Interviewer: The target is an Hpt domain-containing protein from Oceanospirillaceae: MGSMADHFDLESFEMLKDVMEDEFDELLTVYVKDSDQRLPTLHQALHESDATQLRELAHSFKGSSSNISAAPLAELCRQVEQAARDEQLHDLDVVLSQIDVEYAQVRALIQTLL

The starting antibody Fv is: VH: EVQLVESGGGLIQPGGSLRLSCVVSGFYILMYPMSWIRQAPGKGLEWVSVIEFVGNTHYADSVKGRFTISRDSSQNTLYLQMNSLRAEDTAVYYCAREGVPEIAWGQGTLVTVSS VL: DIQMTQSPSPLSASVGDRVTITCQASQDIDDYLNWYQQKPGKAPKLLIHDATKLAAGVPSRFSGSGSGTDFTFTISSLQPEDIATYYCQQDYDTLPTFGGGTKVEIK

Predicted starting complex, target first:
């Protein structure tokens, strides 16, 4: 399990915690629930070569990951979103695998805080 | 399946107050920006208010200070508290999920402000 | 806030005419622009996303072009069922602002 600094913008994360107060734990809980459901659909969209769906799913995952300050994960999602917008889907299986690994780290770190 | 269901509209006199509710299903409201968008009879779409992911709120100038957007994540419900209502607030009010390429819309609830 | 300026409003045309609607954003929004069709009593329906891409099931007579600040929506041959109000909408930031709308009517 990596450190928080490897997977989060710590300054932004601490600011988020302060702003959200009592809702912070719920925010992290629903982020994990939402992301657990979304990740398989991202892989399915790539398998089906559905660039429109891939772009939409990646955009949404980028947004939610950025919102919890998971900057490396958000950047990987941005790469998938951009490639899907350009309809350049070759080699995205590598990026989706990187998303799987990064999300697993983000997920594990979040669980230690709950 | 994503659903947004607005309620709380009705007829009210100028200066009155109403509270709109929007119950959502198929997604968690805490994970998306949520908006109220209105449309006066025969007029265009006007955004009214948005609550961002982290709870920051923004308002159209025409409603600022009179309307308050809020959410209850445990009930998966968005609210719009409308105070000091004016005739120009007469519109169909839509609840909307943002933060994805296609806005998801409710069917709307009619607010009529008339003497 | 990103302001969206849409023209013309309204627009009258004959069946079979080429109809063009323009939309200008107050800042560069790349291609994060959508076009919606709204018929009376209905919620808006997405026609074009990412400035140029047709949504599923949308007839090919609809098209979009542009990027940055200037965008164009075209109906290549107006049909009676295309009588509606058309809106541009940016999804570049969190605040989903709309153009003022263009009501398309048959002469």
């Amino acid at each position: 399990m990596g450190s928080m600094a490897d997977h989060f913008d710590l300054e932004s994360f601490e600011m988020l915690k302060d702003v959200m107060e009592d809702e912070f734990d719920e925010l992290l809980t629903v982020y994990v629930k939402d992301s657990d459901q979304r990740l398989p659909t991202l892989h399915q969209a790539l398998h089906e070569s559905d660039a429109t769906q891939l772009r939409e799913l990646a955009h949404s995952f980028k947004g939610s990951s950025s919102n919890i300050s998971a900057a490396p994960l958000a950047e990987l999602c941005r790469q998938v979103e951009q490639a899907a917008r350009d309809e350049q889907l070759h080699d995205l299986d590598v990026v989706l695998s990187q998303i799987d690994v990064e999300y697993a780290q983000v997920r594990a770190l979040i669980q230690t805080l709950l | 399946e994503v659903q947004l269901v607005e309620s709380g509209g009705g007829l009210i006199q100028p200066g009155g107050s109403l509270r709109l509710s929007c119950v959502v299903s198929g997604f968690y409201i805490l994970m998306y920006p949520m908006s109220w968008i209105r449309q006066a009879p025969g007029k265009g779409l006007e955004w009214v208010s948005v609550i961002e992911f982290v709870g920051n709120t923004h308002y159209a100038d025409s409603v600022k200070g009179r309307f308050t957007i809020s959410r209850d994540s445990s009930q998966n419900t968005l609210y719009l508290q409308m105070n000091s209502l004016r005739a120009e607030d007469t519109a169909v009010y839509y609840c909307a999920r943002e933060g994805v390429p296609e806005i998801a819309w409710g069917q709307g609830t009619l607010v009529t402000v008339s003497s | 806030d990103i302001q969206m300026t849409q023209s013309p409003s309204p627009l009258s045309a004959s069946v079979g005419d080429r109809v063009t609607i323009t939309c200008q954003a107050s800042q560069d929004i790349d291609d994060y622009l959508n076009w919606y069709q709204q018929k009376p009593g209905k919620a808006p329906k997405l026609l074009i996303h990412d400035a140029t891409k047709l949504a599923a099931g949308v007839p090919s007579r609809f098209s979009g072009s542009g990027s940055g600040t200037d965008f164009t929506f075209t109906i290549s041959s107006l049909q009676p069922e295309d009588i509606a109000t058309y809106y541009c909408q940016q999804d570049y930031d969190t605040l989903p602002t709309f153009g003022g709308g263009t009501k398309v009517e048959i002469k």

Where is the site?

Designer: Mostly on helices, with a hydrophobic patch around target L16, V19, M20, L27 and V30, and a polar region around R55, E56, H59 and R85. Each chain is numbered sequentially, and binder residues carry VH or VL. All structures and binding outcomes here are computed, not measured.

Interviewer: What does VH V100→A do in CDR-H3?

Designer: The valine grazes target H59 and S60. Predicted binding is essentially unchanged, so the baseline stays. Alanine grazes the same residues, suggesting the extra methyl groups add little.

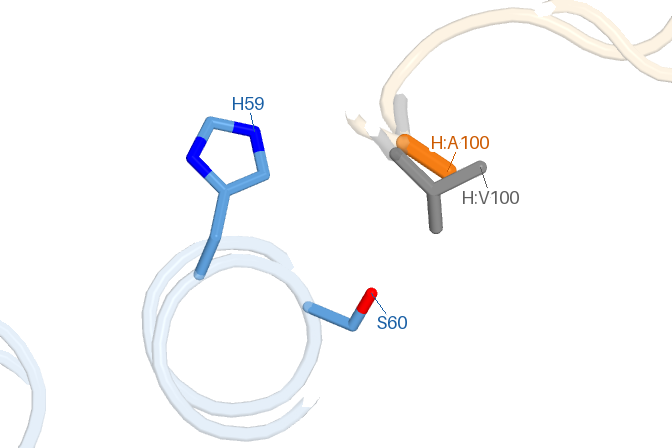
VH V100→A beside target H59 and S60, with the old side chain gray, the new one orange and target residues blue. Here and below, any dashes link polar atoms that lie close in one sampled model; the text counts only contacts that most of the models share.

Interviewer: And VH M31→S + VH F53→T + VL Y32→T?

Designer: The methionine rests against target V30 and Y31, the phenylalanine against L27 and N67, and the tyrosine against R85. Predicted affinity falls. No reliable pose emerges; shrinking three contacting side chains probably removes too much surface.

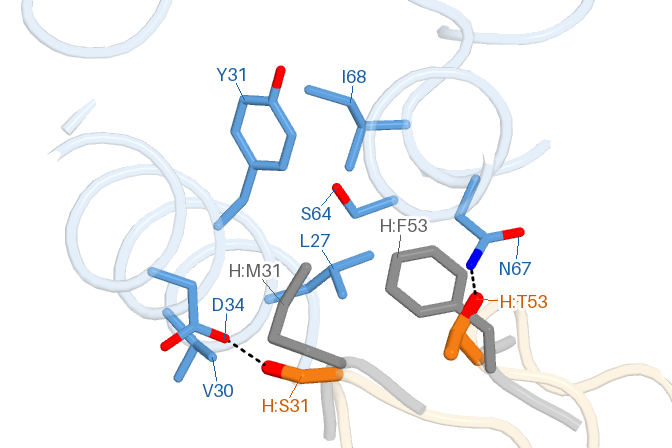
VH M31→S + VH F53→T near target L27, V30, Y31 and N67.

Interviewer: What about VH L30→Y + VH F53→L + VH P101→R?

Designer: The leucine contacts target E26 and L27, the phenylalanine L27 and N67, and the proline R55, E56 and H59. Predicted binding is weaker. The pose is uncertain, so repulsion between the new arginine and target R55 is only a guess.

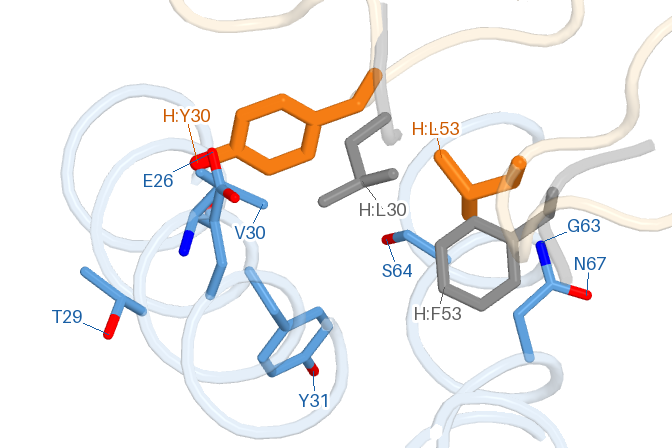
VH L30→Y + VH F53→L, laid onto the earlier pose, near target E26, V30 and N67.

Interviewer: Suppose the candidate is VH V100→A + VH P101→D?

Designer: The valine skims target H59 and S60, while the proline lies against R55, E56 and H59. Predicted binding is improved, making this the baseline. Aspartate forms a salt bridge with target R55, despite nearby acidic E56 and E81. Since alanine alone is neutral, the aspartate probably supplies the gain.

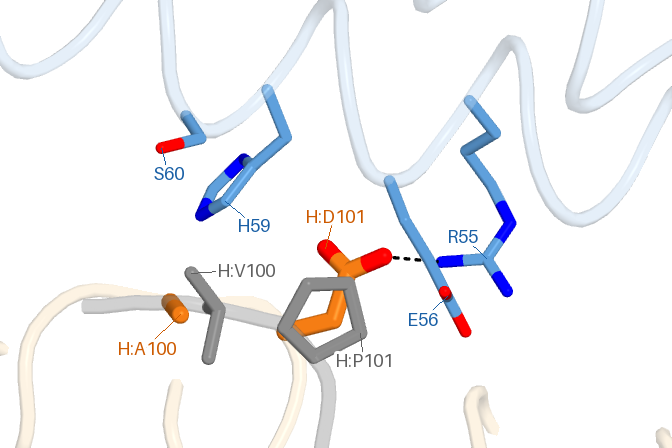
VH V100→A + VH P101→D with target R55, E56, H59 and S60.

Interviewer: How does VH G99→S fare?

Designer: This CDR-H3 glycine just brushes target H59. The predicted effect is negative. Serine makes no lasting contact; the loop may need a backbone shape that glycine adopts more easily.

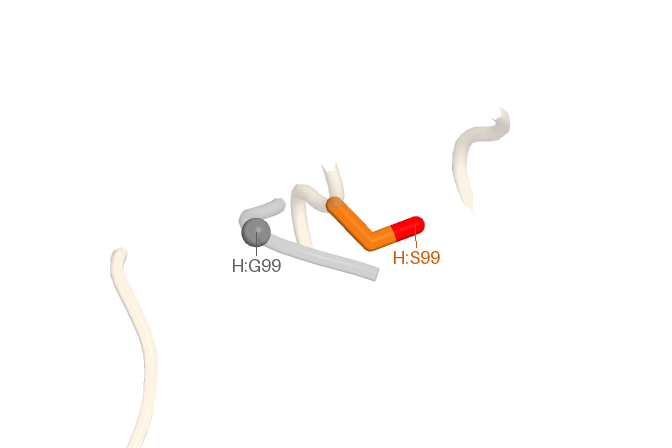
VH G99→S, with no target residue close enough to draw.

Interviewer: And VH G55→L, in CDR-H2?

Designer: That glycine has no stable contact with the target. Predicted affinity rises, and the leucine is carried forward. It reaches target V19, while VH V54 meets M20 and the VH A100 backbone hydrogen-bonds to E56. Covering more hydrophobic surface plausibly outweighs the lost contact between VH L30 and target E26.

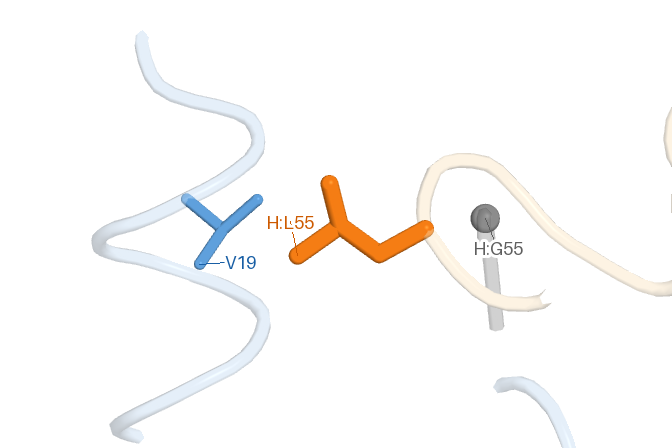
VH G55→L beside target V19, with the old binder laid onto the new pose.

Interviewer: What happens with VH Y32→D?

Designer: In the baseline, this CDR-H1 tyrosine leans on target S60. Predicted binding is much weaker. Aspartate loses touch with the target, and VH M31 loses target D34. The ring probably fills space that a short acid cannot.

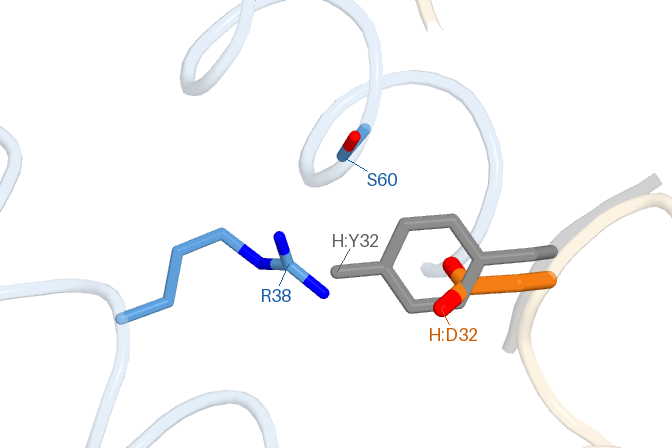
VH Y32→D near target R38 and S60.

Interviewer: And nearby, VH L30→R?

Designer: The leucine sits against target L27. Predicted affinity falls sharply. Arginine pairs with target E23 and contacts V30, but VL D31 and VL Y32 lose R85, and VL D50 loses R55. One new salt bridge apparently comes at the cost of the light chain's placement.

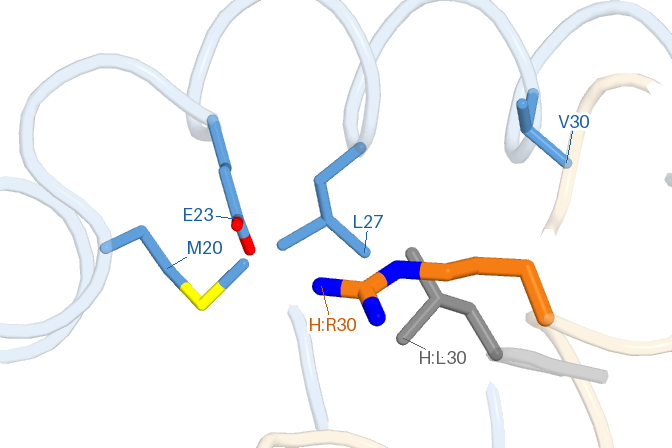
VH L30→R among target M20, E23, L27 and V30.

Interviewer: What about VH D101→S + VL H49→R?

Designer: The aspartate pairs with target R55 and hydrogen-bonds to E56 through its backbone; the framework histidine grazes T52 and R55. The pair is predicted to impair binding. Serine merely rests against target E56, arginine against T52, and VL K53 loses a salt bridge to E87. Losing the acid facing R55 is a likely cause, though the mutations aren't separated.

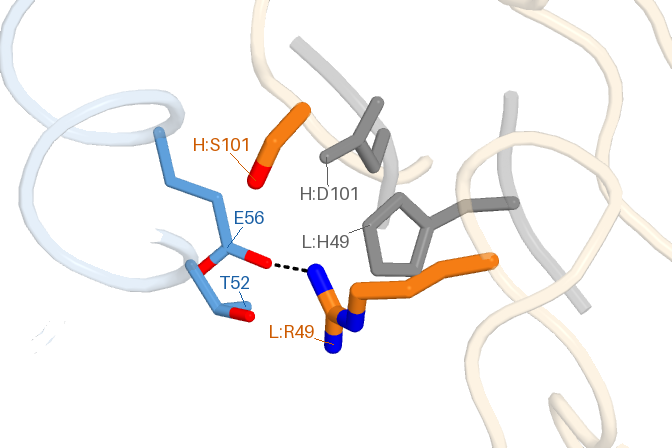
VH D101→S + VL H49→R near target T52 and E56, with the old binder laid onto the new pose.

Interviewer: How about VH M31→Q?

Designer: The methionine now nestles among target V30, Y31, D34 and S64. Predicted binding is greatly reduced, and no dependable pose remains. Glutamine is similar in length but polar, so methionine's hydrophobic character seems to matter.

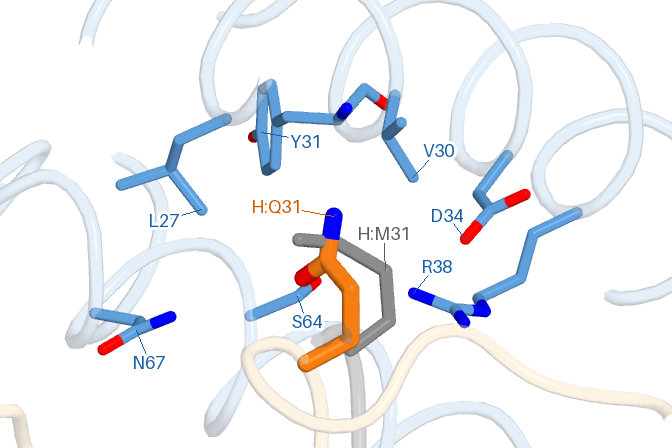
VH M31→Q near target V30, Y31, D34 and S64.

Interviewer: And VH Y28→K + VH M31→W + VL Y32→E?

Designer: VH Y28 covers target V30, K33 and D34, the methionine occupies that same niche, and VL Y32 contacts R85. The predicted effect is strongly negative. The pose shifts: lysine only skims target D34, tryptophan lies against R38 and S60, and glutamate finds no partner. Tryptophan may be too bulky, but any of the three could contribute.

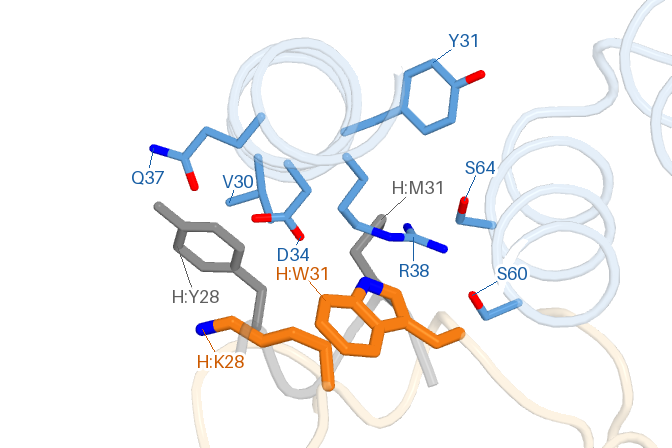
VH Y28→K + VH M31→W near target V30, D34, R38 and S60.

Interviewer: What of VH F53→S + VH H58→L + VL D91→Y?

Designer: The phenylalanine contacts target N67; the other two have no persistent contact. Predicted binding is stronger, and all three enter the baseline. Serine brushes target N67, tyrosine brushes R55 and R85, and leucine stays clear. VH L30 gains target V30, while VL K53 loses E87. These modest changes don't clearly explain the result.

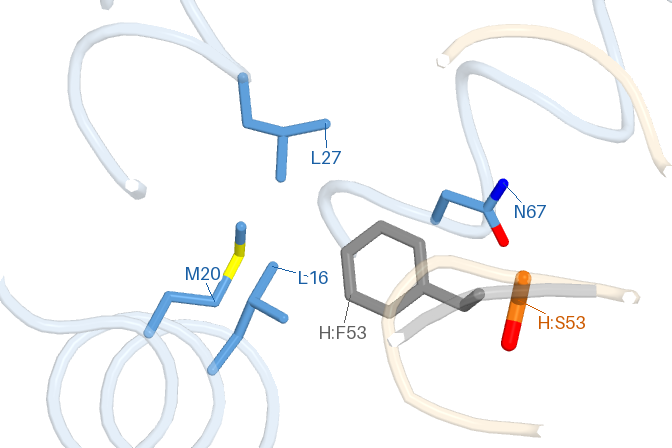
VH F53→S near target L16, M20, L27 and N67.

Interviewer: And VL L95→P, in CDR-L3?

Designer: The leucine doesn't engage the target. Predicted affinity holds about level, and the baseline stands. Proline doesn't engage it either, which presumably explains the indifference.

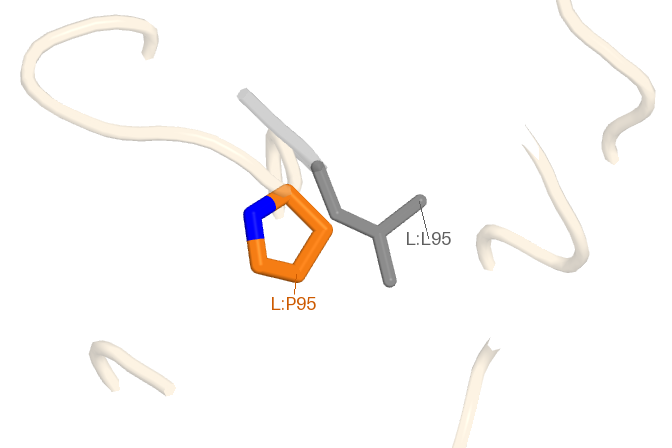
VL L95→P, with no target residue close enough to draw.

Interviewer: What comes of VH P33→V + VH E102→S + VL T52→S?

Designer: None of the old residues holds a contact with the target. The combination is predicted to improve binding and becomes the baseline. The replacements make no lasting contacts either, but VH R97 gains a salt bridge with target E56, and VH E98 a hydrogen bond with H59. The effect looks indirect, perhaps a resettling of CDR-H3.

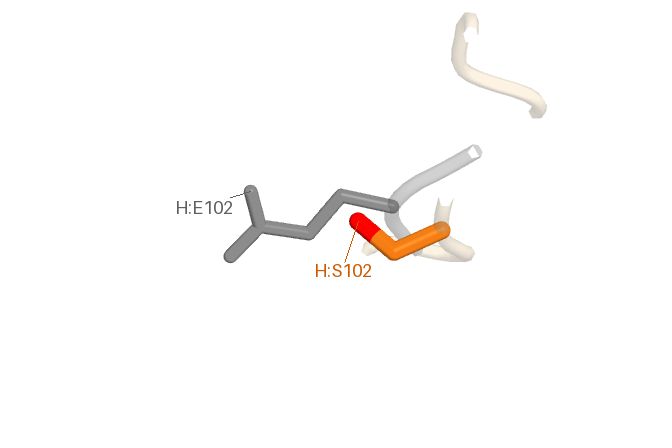
VH E102→S, with no target residue close enough to draw.

Interviewer: How does VH G99→H + VL D31→W + VL Y32→D fare?

Designer: The glycine grazes target E56 and H59, the aspartate pairs with R85, and the tyrosine lies against R85. Predicted affinity drops steeply. Histidine hydrogen-bonds to target E56, tryptophan contacts R85, and the new aspartate pairs with R85. However, VH R97 loses target E56, VH L30 loses V30 and VH Y32 loses S60, so the wider fit seems disturbed.

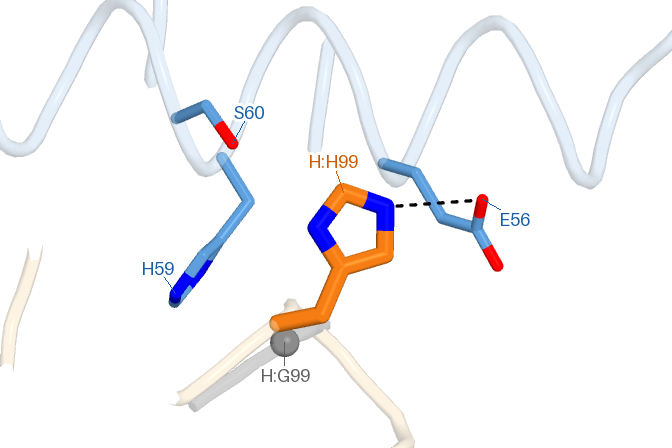
VH G99→H near target E56, H59 and S60.

Interviewer: And VH S53→A + VL D31→E + VL D50→E?

Designer: The serine skims target N67, while VL D31 pairs with R85 and VL D50 with R55. Predicted binding is far weaker. Alanine still skims N67, but neither glutamate keeps its salt bridge. VH D101 gains target R85, while VH R97 loses E56 and VH L55 loses L16. With charge preserved, side-chain length is the likely problem.

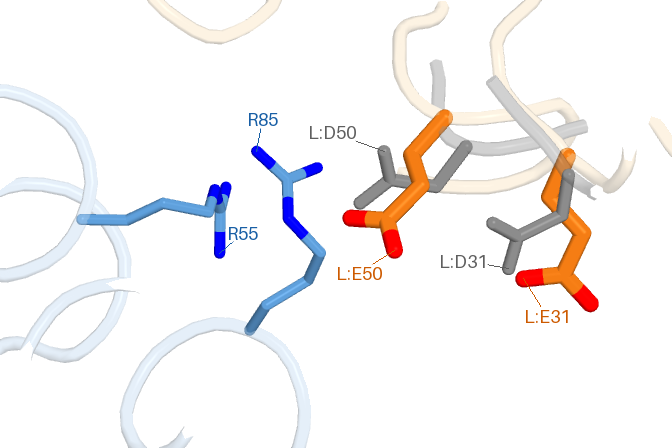
VL D31→E + VL D50→E with target R55 and R85.

Interviewer: Which design is best overall?

Designer: The one carrying VH P33→V + F53→S + G55→L + H58→L + V100→A + P101→D + E102→S and VL T52→S + D91→Y. Its predicted binding is much stronger than the start's, and its modelled interface is confident.

Its sequence is: VH: EVQLVESGGGLIQPGGSLRLSCVVSGFYILMYVMSWIRQAPGKGLEWVSVIESVLNTLYADSVKGRFTISRDSSQNTLYLQMNSLRAEDTAVYYCAREGADSIAWGQGTLVTVSS VL: DIQMTQSPSPLSASVGDRVTITCQASQDIDDYLNWYQQKPGKAPKLLIHDASKLAAGVPSRFSGSGSGTDFTFTISSLQPEDIATYYCQQYYDTLPTFGGGTKVEIK

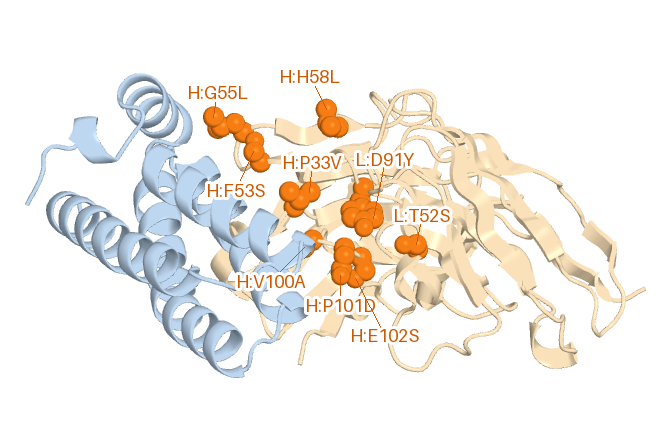
The final complex, target pale blue and binder pale orange, with side chains that differ from the start as orange spheres.

Interviewer: What does this target want from a binder?

Designer: The predictions favor hydrophobic side chains at VH L30, M31, V54 and L55, covering target L16, V19, M20, L27, V30 and Y31. Tyrosines add surface and hydrogen bonds: VH Y28 bonds to target Q37, and VH Y32 to R38. In the polar region, they favor short acids, with VH D101 and VL D50 facing target R55, and VL D31 facing R85 alongside VL Y32. VH R97 and VH E98 engage target E56 and H59.

They argue against arginine at VH 30, glutamine at VH 31, aspartate at VH 32 and replacing VH G99. Lengthening the light chain's contacting aspartates also looks unfavorable, though that evidence comes from combined mutations.